Student: A histidine sits among acidic side chains and phenylalanines on the strands of our target, large ribosomal subunit protein eL31 from Halobacterium salinarum. The binder is an antibody Fv.

Target: SASEFDDRFVTVPLRDVTKVPSHERAGEAMNIIRQHLAKQFAVDEDAVRLDPSINDAVWSEGNNNPPRKLRVHAGSFAEDGETVVEADYEG

Starting design: VH: QVQLVQSGAEVKKPGASVKVSCKAFGYTFTNYAIHWVRQAPGQGLEWVGWIGRGSGITRYAQKFQGRVTMTRDTSISTAYMELSRLRSDDTAVYYCARGSEFIIRSILMYWGQGTMVTVSS VL: DIQMTQSPSSVSASVGDRVTIACQASQSIGDYLNWYQQRPGKAPQLLIYKASKLHSGVPSRFSGSGSGTDFTLTINSLQPEDFATYYCQQGSYGTATFGGGTKLEIK

Predicted complex (target, then binder):
């Protein structure tokens, strides 16, 4: 039968982190990743599950220096009648 | 503490079906997928599929599509794999293994002891 | 379908040797590559996950490396208990494809 599982690599641009003070940039990067994936997969932000590896990648250079973009592995699937997105960091 | 205990060995004739069970202990059963992996005598590991968390969505390797059905009974923390229209090359040890909470990332950290299924005329 | 090619299919080595086992994916799987050890008559056991992370209790003589399509398992200073078959497994794309296995035999 047709697969309901859809996964792929997504490169999330993080340039908009510069719109917040430098000490808030890692946290803003996490917000941007969640928002981007929610839009890419057409789900609410609260349906996006980010693996701790994404947070580790964003914070690896400290709060002030998140990467300019981050390539993640993300997929969607149906769970209890809702579409859910899961993502992990692809190095 | 995490443990997967499988049903006993089965001997079947070609054309029959087999249903193997896998009872889980030591974790919240519905938070993790259960994978099924088989190994023919003297051969390597072959992934059969998984039954997922939540409502129990399934995904099967293409080779088994149409012959395998994976189910579960969450009230007794037990997963099942049923393989139909058995043939002699289905003879194998069938393992269950717990996946990760992330369905897109398959790490098989805990394995059952295996169930030998022998298909012979 | 992602195909996993594992080499060599078998290797003979002496205690104390350094052994390297290769695994290649037919397309990029990032770092979603796991390694398993299977001793005769036993279920497989997780050895390394996410290409390079040692599972709890695994001796430090085991290491993994690689990303994308090419991965390596290395055993430094081979011990008698390392006599087993080793499998790589891709954990990407919602599937769990295994390599063909490498049987490690002690000379």
């Amino acid at each position: 039968s047709a697969s309901e599982f859809d996964d792929r690599f997504v490169t999330v641009p993080l340039r908009d982190v510069t719109k917040v003070p430098s000490h808030e940039r890692a946290g803003e990067a996490m917000n941007i990743i969640r928002q981007h994936l929610a839009k890419q997969f057409a789900v609410d932000e609260d349906a996006v599950r980010l693996d701790p590896s994404i947070n580790d990648a964003v914070w690896s250079e400290g709060n002030n220096n998140p990467p300019r973009k981050l390539r993640v592995h993300a997929g969607s699937f149906a769970e209890d009648g809702e579409t859910v997105v899961e993502a992990d960091y692809e190095g | 503490q995490v443990q997967l205990v499988q049903s006993g060995a089965e001997v079947k004739k070609p054309g029959a079906s087999v249903k193997v069970s896998c009872k889980a202990f030591g974790y919240t059963f519905t938070n993790y997928a259960i994978h099924w992996v088989r190994q023919a005598p003297g051969q390597g590991l072959e992934w059969v599929g998984w039954i997922g968390r939540g409502s129990g969505i399934t995904r099967y390797a293409q080779k088994f599509q149409g012959r395998v059905t994976m189910t579960r009974d969450t009230s007794i923390s037990t997963a099942y794999m049923e393989l139909s229209r058995l043939r002699s090359d289905d003879t194998a040890v069938y393992y269950c293994a717990r996946g990760s909470e992330f369905i897109i990332r398959s790490i098989l950290m805990y394995w059952g002891q295996g169930t030998m299924v022998t298909v012979s005329s | 379908d992602i195909q996993m090619t594992q080499s060599p299919s078998s290797v003979s080595a002496s205690v104390g040797d350094r052994v390297t086992i290769a695994c290649q994916a037919s397309q990029s799987i990032g770092d979603y590559l796991n390694w398993y050890q299977q001793r005769p008559g036993k279920a497989p056991q997780l050895l390394i996950y996410k290409a390079s992370k040692l599972h709890s209790g695994v001796p430090s003589r085991f290491s993994g490396s690689g990303s994308g399509t090419d991965f390596t398992l290395t055993i430094n200073s081979l011990q008698p208990e390392d006599f087993a078959t080793y499998y790589c497994q891709q954990g990407s794309y919602g599937t769990a494809t295994f390599g063909g296995g490498t049987k490690l035999e002690i000379k």

Tutor: That is His73. Target residues have no prefix, while H: and L: mark the antibody's heavy and light chains, each numbered sequentially. All structures and outcomes here are computed, so experiments might show something different.

Student: What comes of changing H: phenylalanine 102 to histidine and L: tyrosine 93 to isoleucine?

Tutor: The starting design has no reliable pose, so its contacts are unknown. The variant is a predicted loss, with no clear placement to explain why.

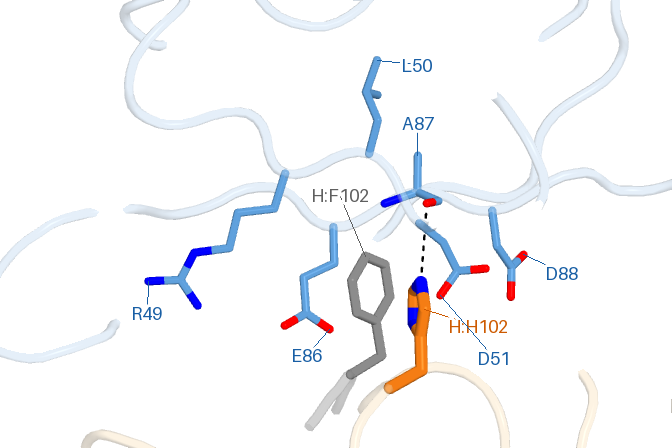
H: phenylalanine 102 to histidine near Arg49, Asp51 and Glu86, with the old side chain gray, the new orange and the target blue. Only one of the repeated predictions is pictured each time, with dashes for its possible hydrogen bonds; the text goes by what most predictions agree on, which may be fewer bonds.

Student: And H: glycine 54 to serine with L: serine 92 to valine?

Tutor: Neither has known partners. The result is about level with the start, and the pose stays uncertain.

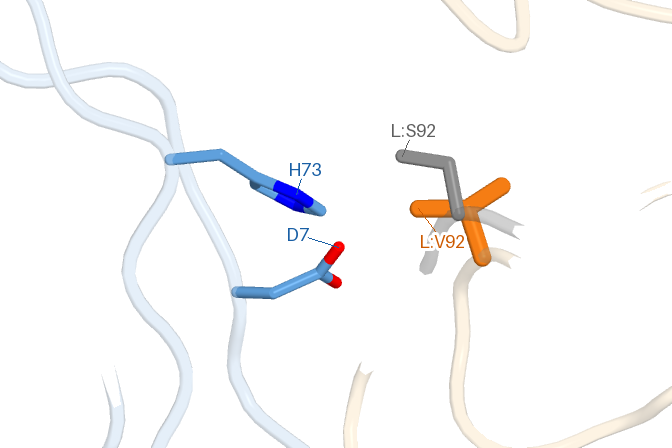
L: serine 92 to valine, near Asp7 and His73.

Student: What about H: glycine 54 to serine alone?

Tutor: This CDR-H2 replacement makes no appreciable difference, and its contacts remain unknown.

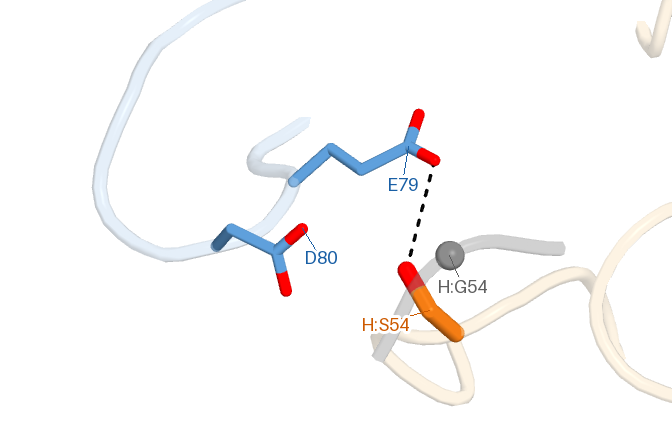
H: glycine 54 to serine, near Glu79 and Asp80.

Student: Suppose it comes with H: serine 106 to aspartate?

Tutor: That pair is inferior by the score. Since H:Ser54 alone is neutral, suspicion falls on the aspartate. An acidic target might repel it, though no dependable pose supports that.

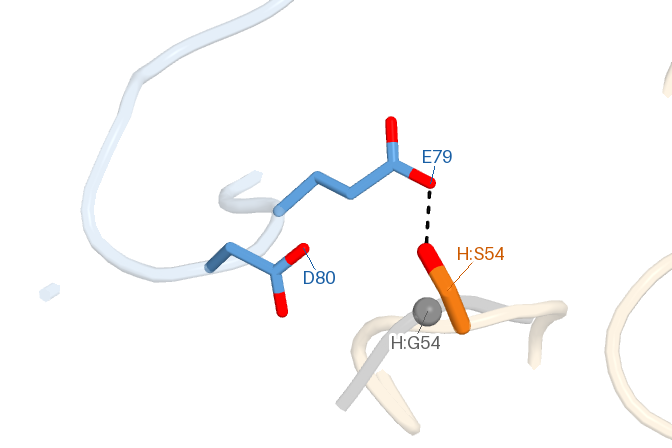
H: glycine 54 to serine, beside Glu79 and Asp80.

Student: How about H: arginine 53 to asparagine and H: serine 55 to asparagine?

Tutor: A predicted loss. Without trustworthy contacts before or after, the cause stays open.

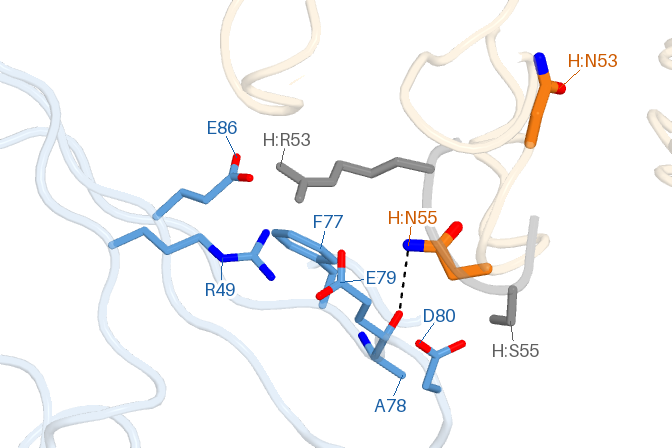
H: arginine 53 and serine 55, each to asparagine, near Arg49, Glu79, Asp80 and Glu86.

Student: And L: lysine 50 to arginine?

Tutor: It roughly ties with the start. CDR-L2 keeps its positive charge, and the placement is still unresolved.

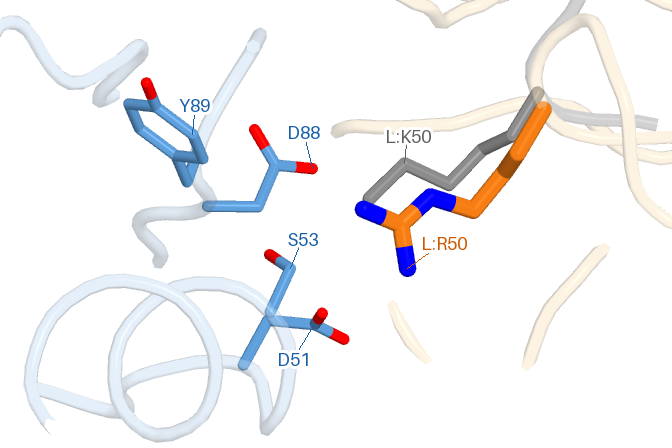
L: lysine 50 to arginine, near Asp88 and Tyr89.

Student: What does H: glutamate 101 to alanine do?

Tutor: It is inferior by the score, with no reliable contacts to say why. The start remains the running best.

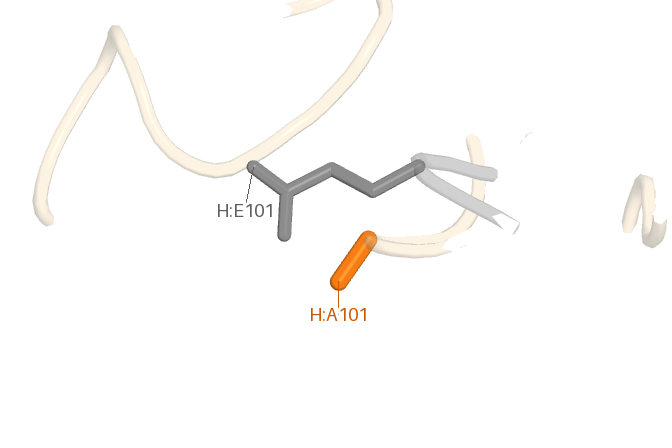
H: glutamate 101 to alanine, with no target residue close enough to draw.

Student: And H: phenylalanine 102 to lysine with L: serine 28 to tyrosine?

Tutor: The old partners are unknown. This is a predicted gain and becomes the running best. A credible pose appears: H:Lys102 forms a salt bridge with Asp51, while L:Tyr28 in CDR-L1 lies against Phe9, Arg71 and Glu90, hydrogen bonding to the last. Either replacement could be responsible.

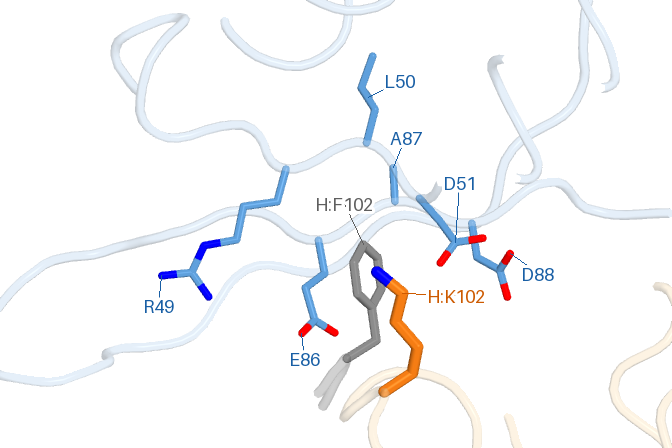
H: phenylalanine 102 to lysine, near Asp51, Glu86 and Asp88.

Student: What about H: serine 55 to tyrosine?

Tutor: The serine only grazes Ala78, Glu79 and Asp80. Replacing it brings a slight predicted loss. The tyrosine rests on Asp80 and Gly81, and H:Lys102 gains a salt bridge to Asp88, but H:Arg53 loses its own to Glu86. The bulky ring may displace the loop.

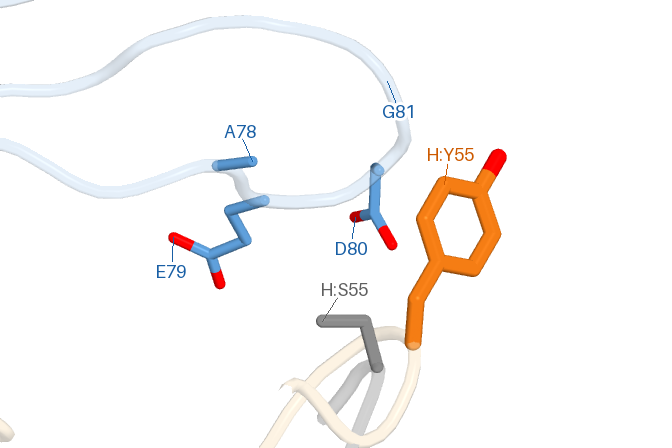
H: serine 55 to tyrosine, beside Glu79, Asp80 and Gly81.

Student: And returning L: tyrosine 28 to serine?

Tutor: The tyrosine touches Phe9, Arg71 and Glu90. Without it, the variant is far inferior by the score and the pose becomes uncertain again. Serine is probably too short to anchor this patch.

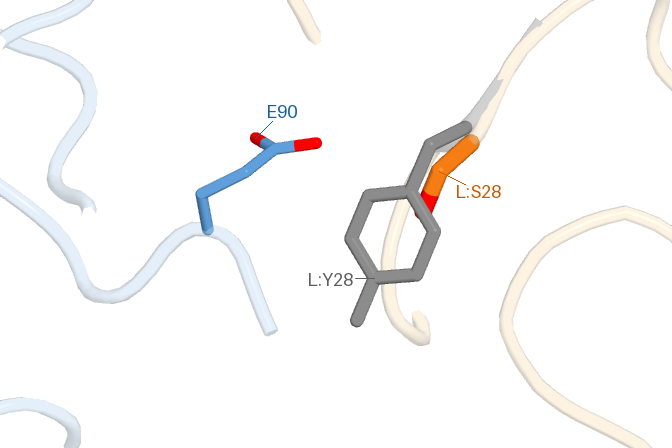
L: tyrosine 28 to serine near Glu90, with the old binder laid onto the new pose.

Student: And returning H: lysine 102 to phenylalanine?

Tutor: The lysine pairs with Asp51. The reversal is slightly superior by the score and is carried forward. The ring contacts Arg49, Leu50, Asp51 and Glu86, H:Arg105 picks up the Asp51 salt bridge, and H:Ser55 hydrogen bonds to Asp80. Broader packing seems to repay the lost charge. Only L:Tyr28 now differs from the start, so it earns the credit for the progress.

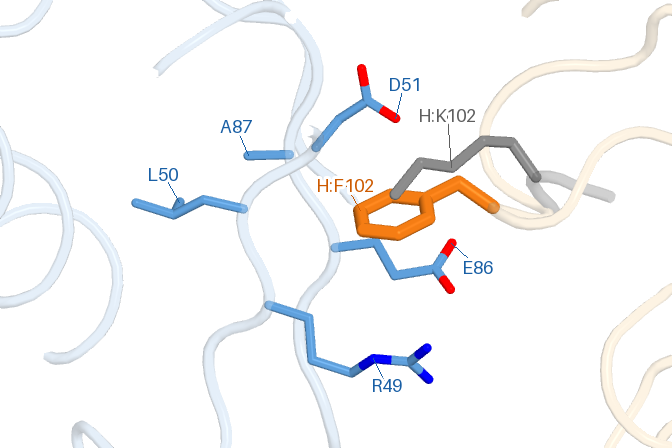
H: lysine 102 to phenylalanine, beside Arg49, Leu50, Asp51 and Glu86.

Student: What of H: glutamate 101 to tyrosine with L: serine 92 to asparagine?

Tutor: The glutamate just brushes Glu86, and the serine skims Asp7 and His73. The pair gives a predicted loss. H:Tyr101 stays marginal, L:Asn92 hydrogen bonds to His73, and CDR-H2 gains packing. However, the hydrogen bonds from L:Tyr28 to Glu90 and L:Tyr32 to His73 disappear, as does the salt bridge from L:Lys50 to Asp88. Those losses may outweigh the additions.

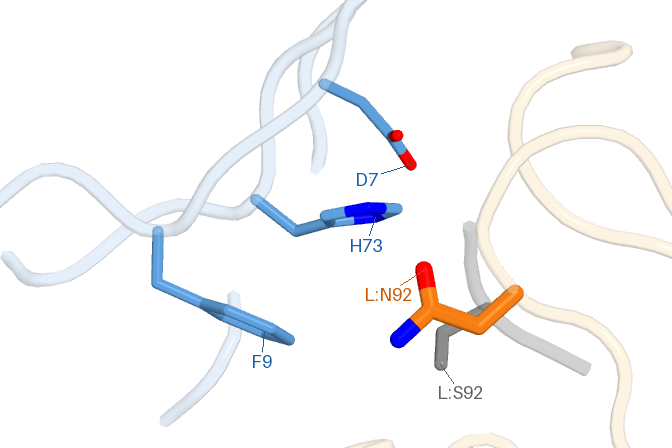
L: serine 92 to asparagine, near Asp7, Phe9 and His73.

Student: And H: glutamate 101 to alanine with L: aspartate 31 to serine?

Tutor: The glutamate hardly reaches Glu86, while the aspartate sits near Glu90, another negative charge. The outcome is essentially unchanged, so neither is kept. H:Ala101 remains peripheral. L:Ser31 hydrogen bonds to Glu90, but L:Tyr28 stops doing so. Relief from repulsion could be offset by that, or by the alanine, earlier unfavorable alone.

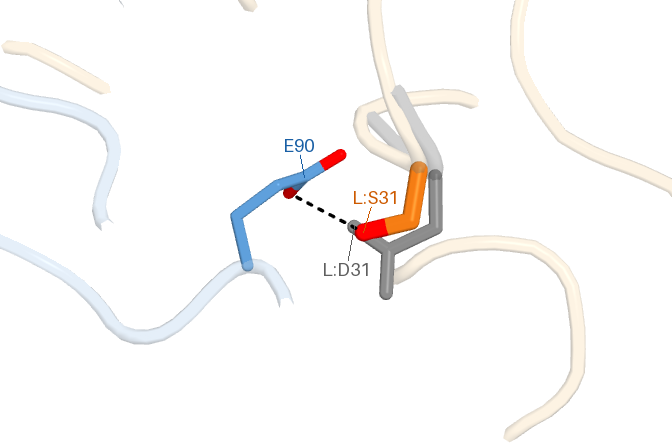
L: aspartate 31 to serine, beside Glu90.

Student: Suppose L: aspartate 31 to serine comes with L: serine 92 to valine?

Tutor: Again the aspartate is near Glu90, and the serine skims Asp7 and His73. This is a large predicted gain and the new running best. L:Ser31 hydrogen bonds to the Glu90 backbone, L:Val92 sits against His73, and H:Trp50 meets Phe5, although L:Tyr32 loses its bond to His73. Less repulsion and snugger packing plausibly combine. Neither replacement gets sole credit, as each also appears in a neutral pair.

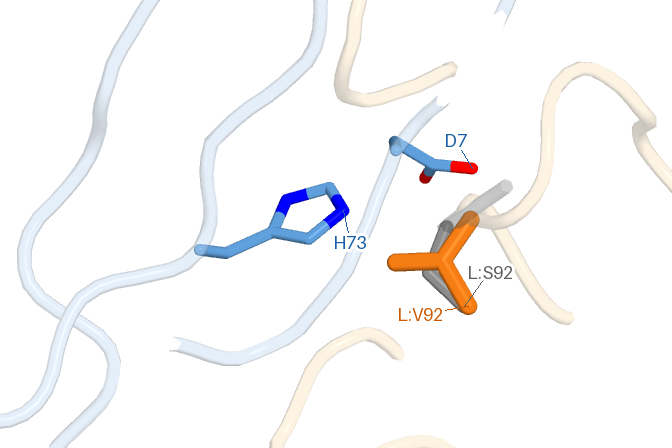
L: serine 92 to valine, beside Asp7 and His73.

Student: What about L: tyrosine 28 to tryptophan?

Tutor: Here the tyrosine lies on Phe9 and hydrogen bonds to Glu90. The variant comes out about even, so tyrosine stays. Tryptophan keeps the Phe9 contact without that bond, suggesting that aromatic packing matters more than the hydroxyl.

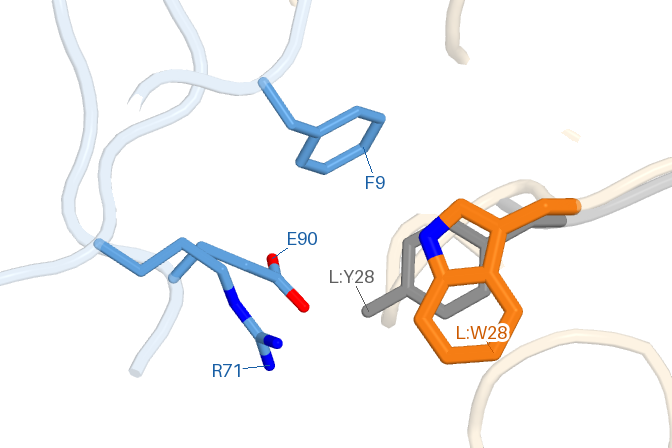
L: tyrosine 28 to tryptophan, near Phe9, Arg71 and Glu90.

Student: And H: arginine 53 to tyrosine with H: isoleucine 57 to histidine?

Tutor: The arginine forms salt bridges with Glu79 and Glu86, despite nearby Arg49, and the isoleucine leans on Glu4. A large predicted loss follows. H:Tyr53 hydrogen bonds to Arg49 and Glu86, while H:His57 scarcely reaches Glu4 and Ala78. Neutral hydrogen bonds may substitute poorly for salt bridges, but the lost packing could matter too.

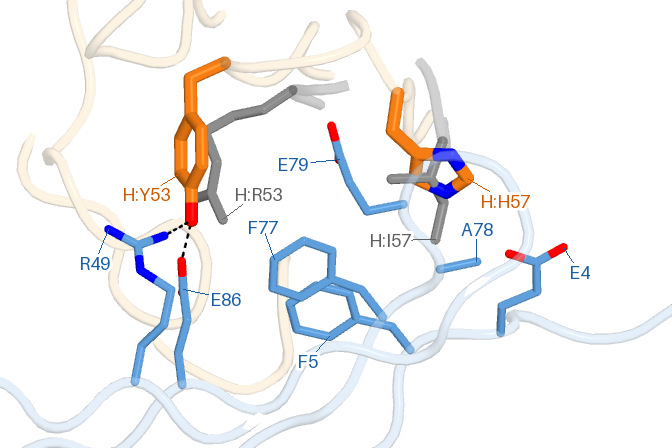
H: arginine 53 to tyrosine and H: isoleucine 57 to histidine, near Glu4, Arg49, Glu79 and Glu86.

Student: How does L: lysine 50 to leucine fare?

Tutor: The lysine forms a salt bridge with Asp88 and hydrogen bonds to the Tyr89 backbone. Leucine is inferior by the score. It finds no lasting contact, so the position probably needs a positive charge, which fits the earlier tolerance of arginine.

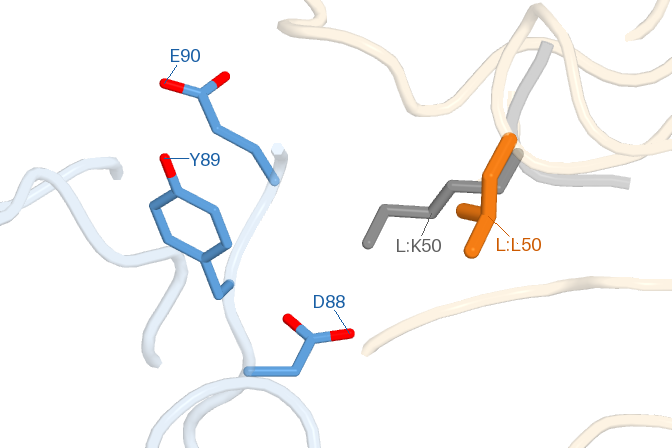
L: lysine 50 to leucine, near Asp88, Tyr89 and Glu90.

Student: Which design is best overall?

Tutor: The one carrying L: serine 28 to tyrosine, L: aspartate 31 to serine and L: serine 92 to valine, with the original heavy chain. It is far superior to the start by the score, and its interface is predicted with moderate confidence.

Final design: VH: QVQLVQSGAEVKKPGASVKVSCKAFGYTFTNYAIHWVRQAPGQGLEWVGWIGRGSGITRYAQKFQGRVTMTRDTSISTAYMELSRLRSDDTAVYYCARGSEFIIRSILMYWGQGTMVTVSS VL: DIQMTQSPSSVSASVGDRVTIACQASQYIGSYLNWYQQRPGKAPQLLIYKASKLHSGVPSRFSGSGSGTDFTLTINSLQPEDFATYYCQQGVYGTATFGGGTKLEIK

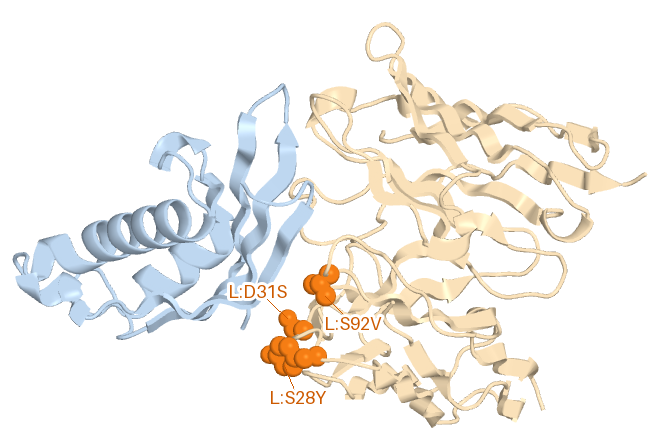
The whole final complex, with the target pale blue, the binder pale orange and side chains that differ from the start as orange spheres.

Student: So what does this target want from a binder?

Tutor: The predictions most clearly favor an aromatic ring at L:28, against Phe9. They also favor the combination of a small, uncharged polar residue at L:31 by Glu90 and a compact hydrophobic one at L:92 on His73.

Positive side chains appear to suit the acidic surface: L:Lys50 at Asp88, H:Arg53 at Glu79 and Glu86, and H:Arg105 at Asp51 and Asp88. Yet at H:102, phenylalanine slightly outdoes lysine. H:Ile103 and H:Ile104 add packing and backbone hydrogen bonds to Glu86, and L:Tyr32 and L:Tyr93 also contact Phe9, though no variant isolates these four or the arginines.

The predictions argue against shrinking L:28 to serine, stripping the charge from L:50 or putting a bulky ring at H:55. More tentatively, they discourage replacing H:Arg53 or leaving an acidic side chain beside Glu90.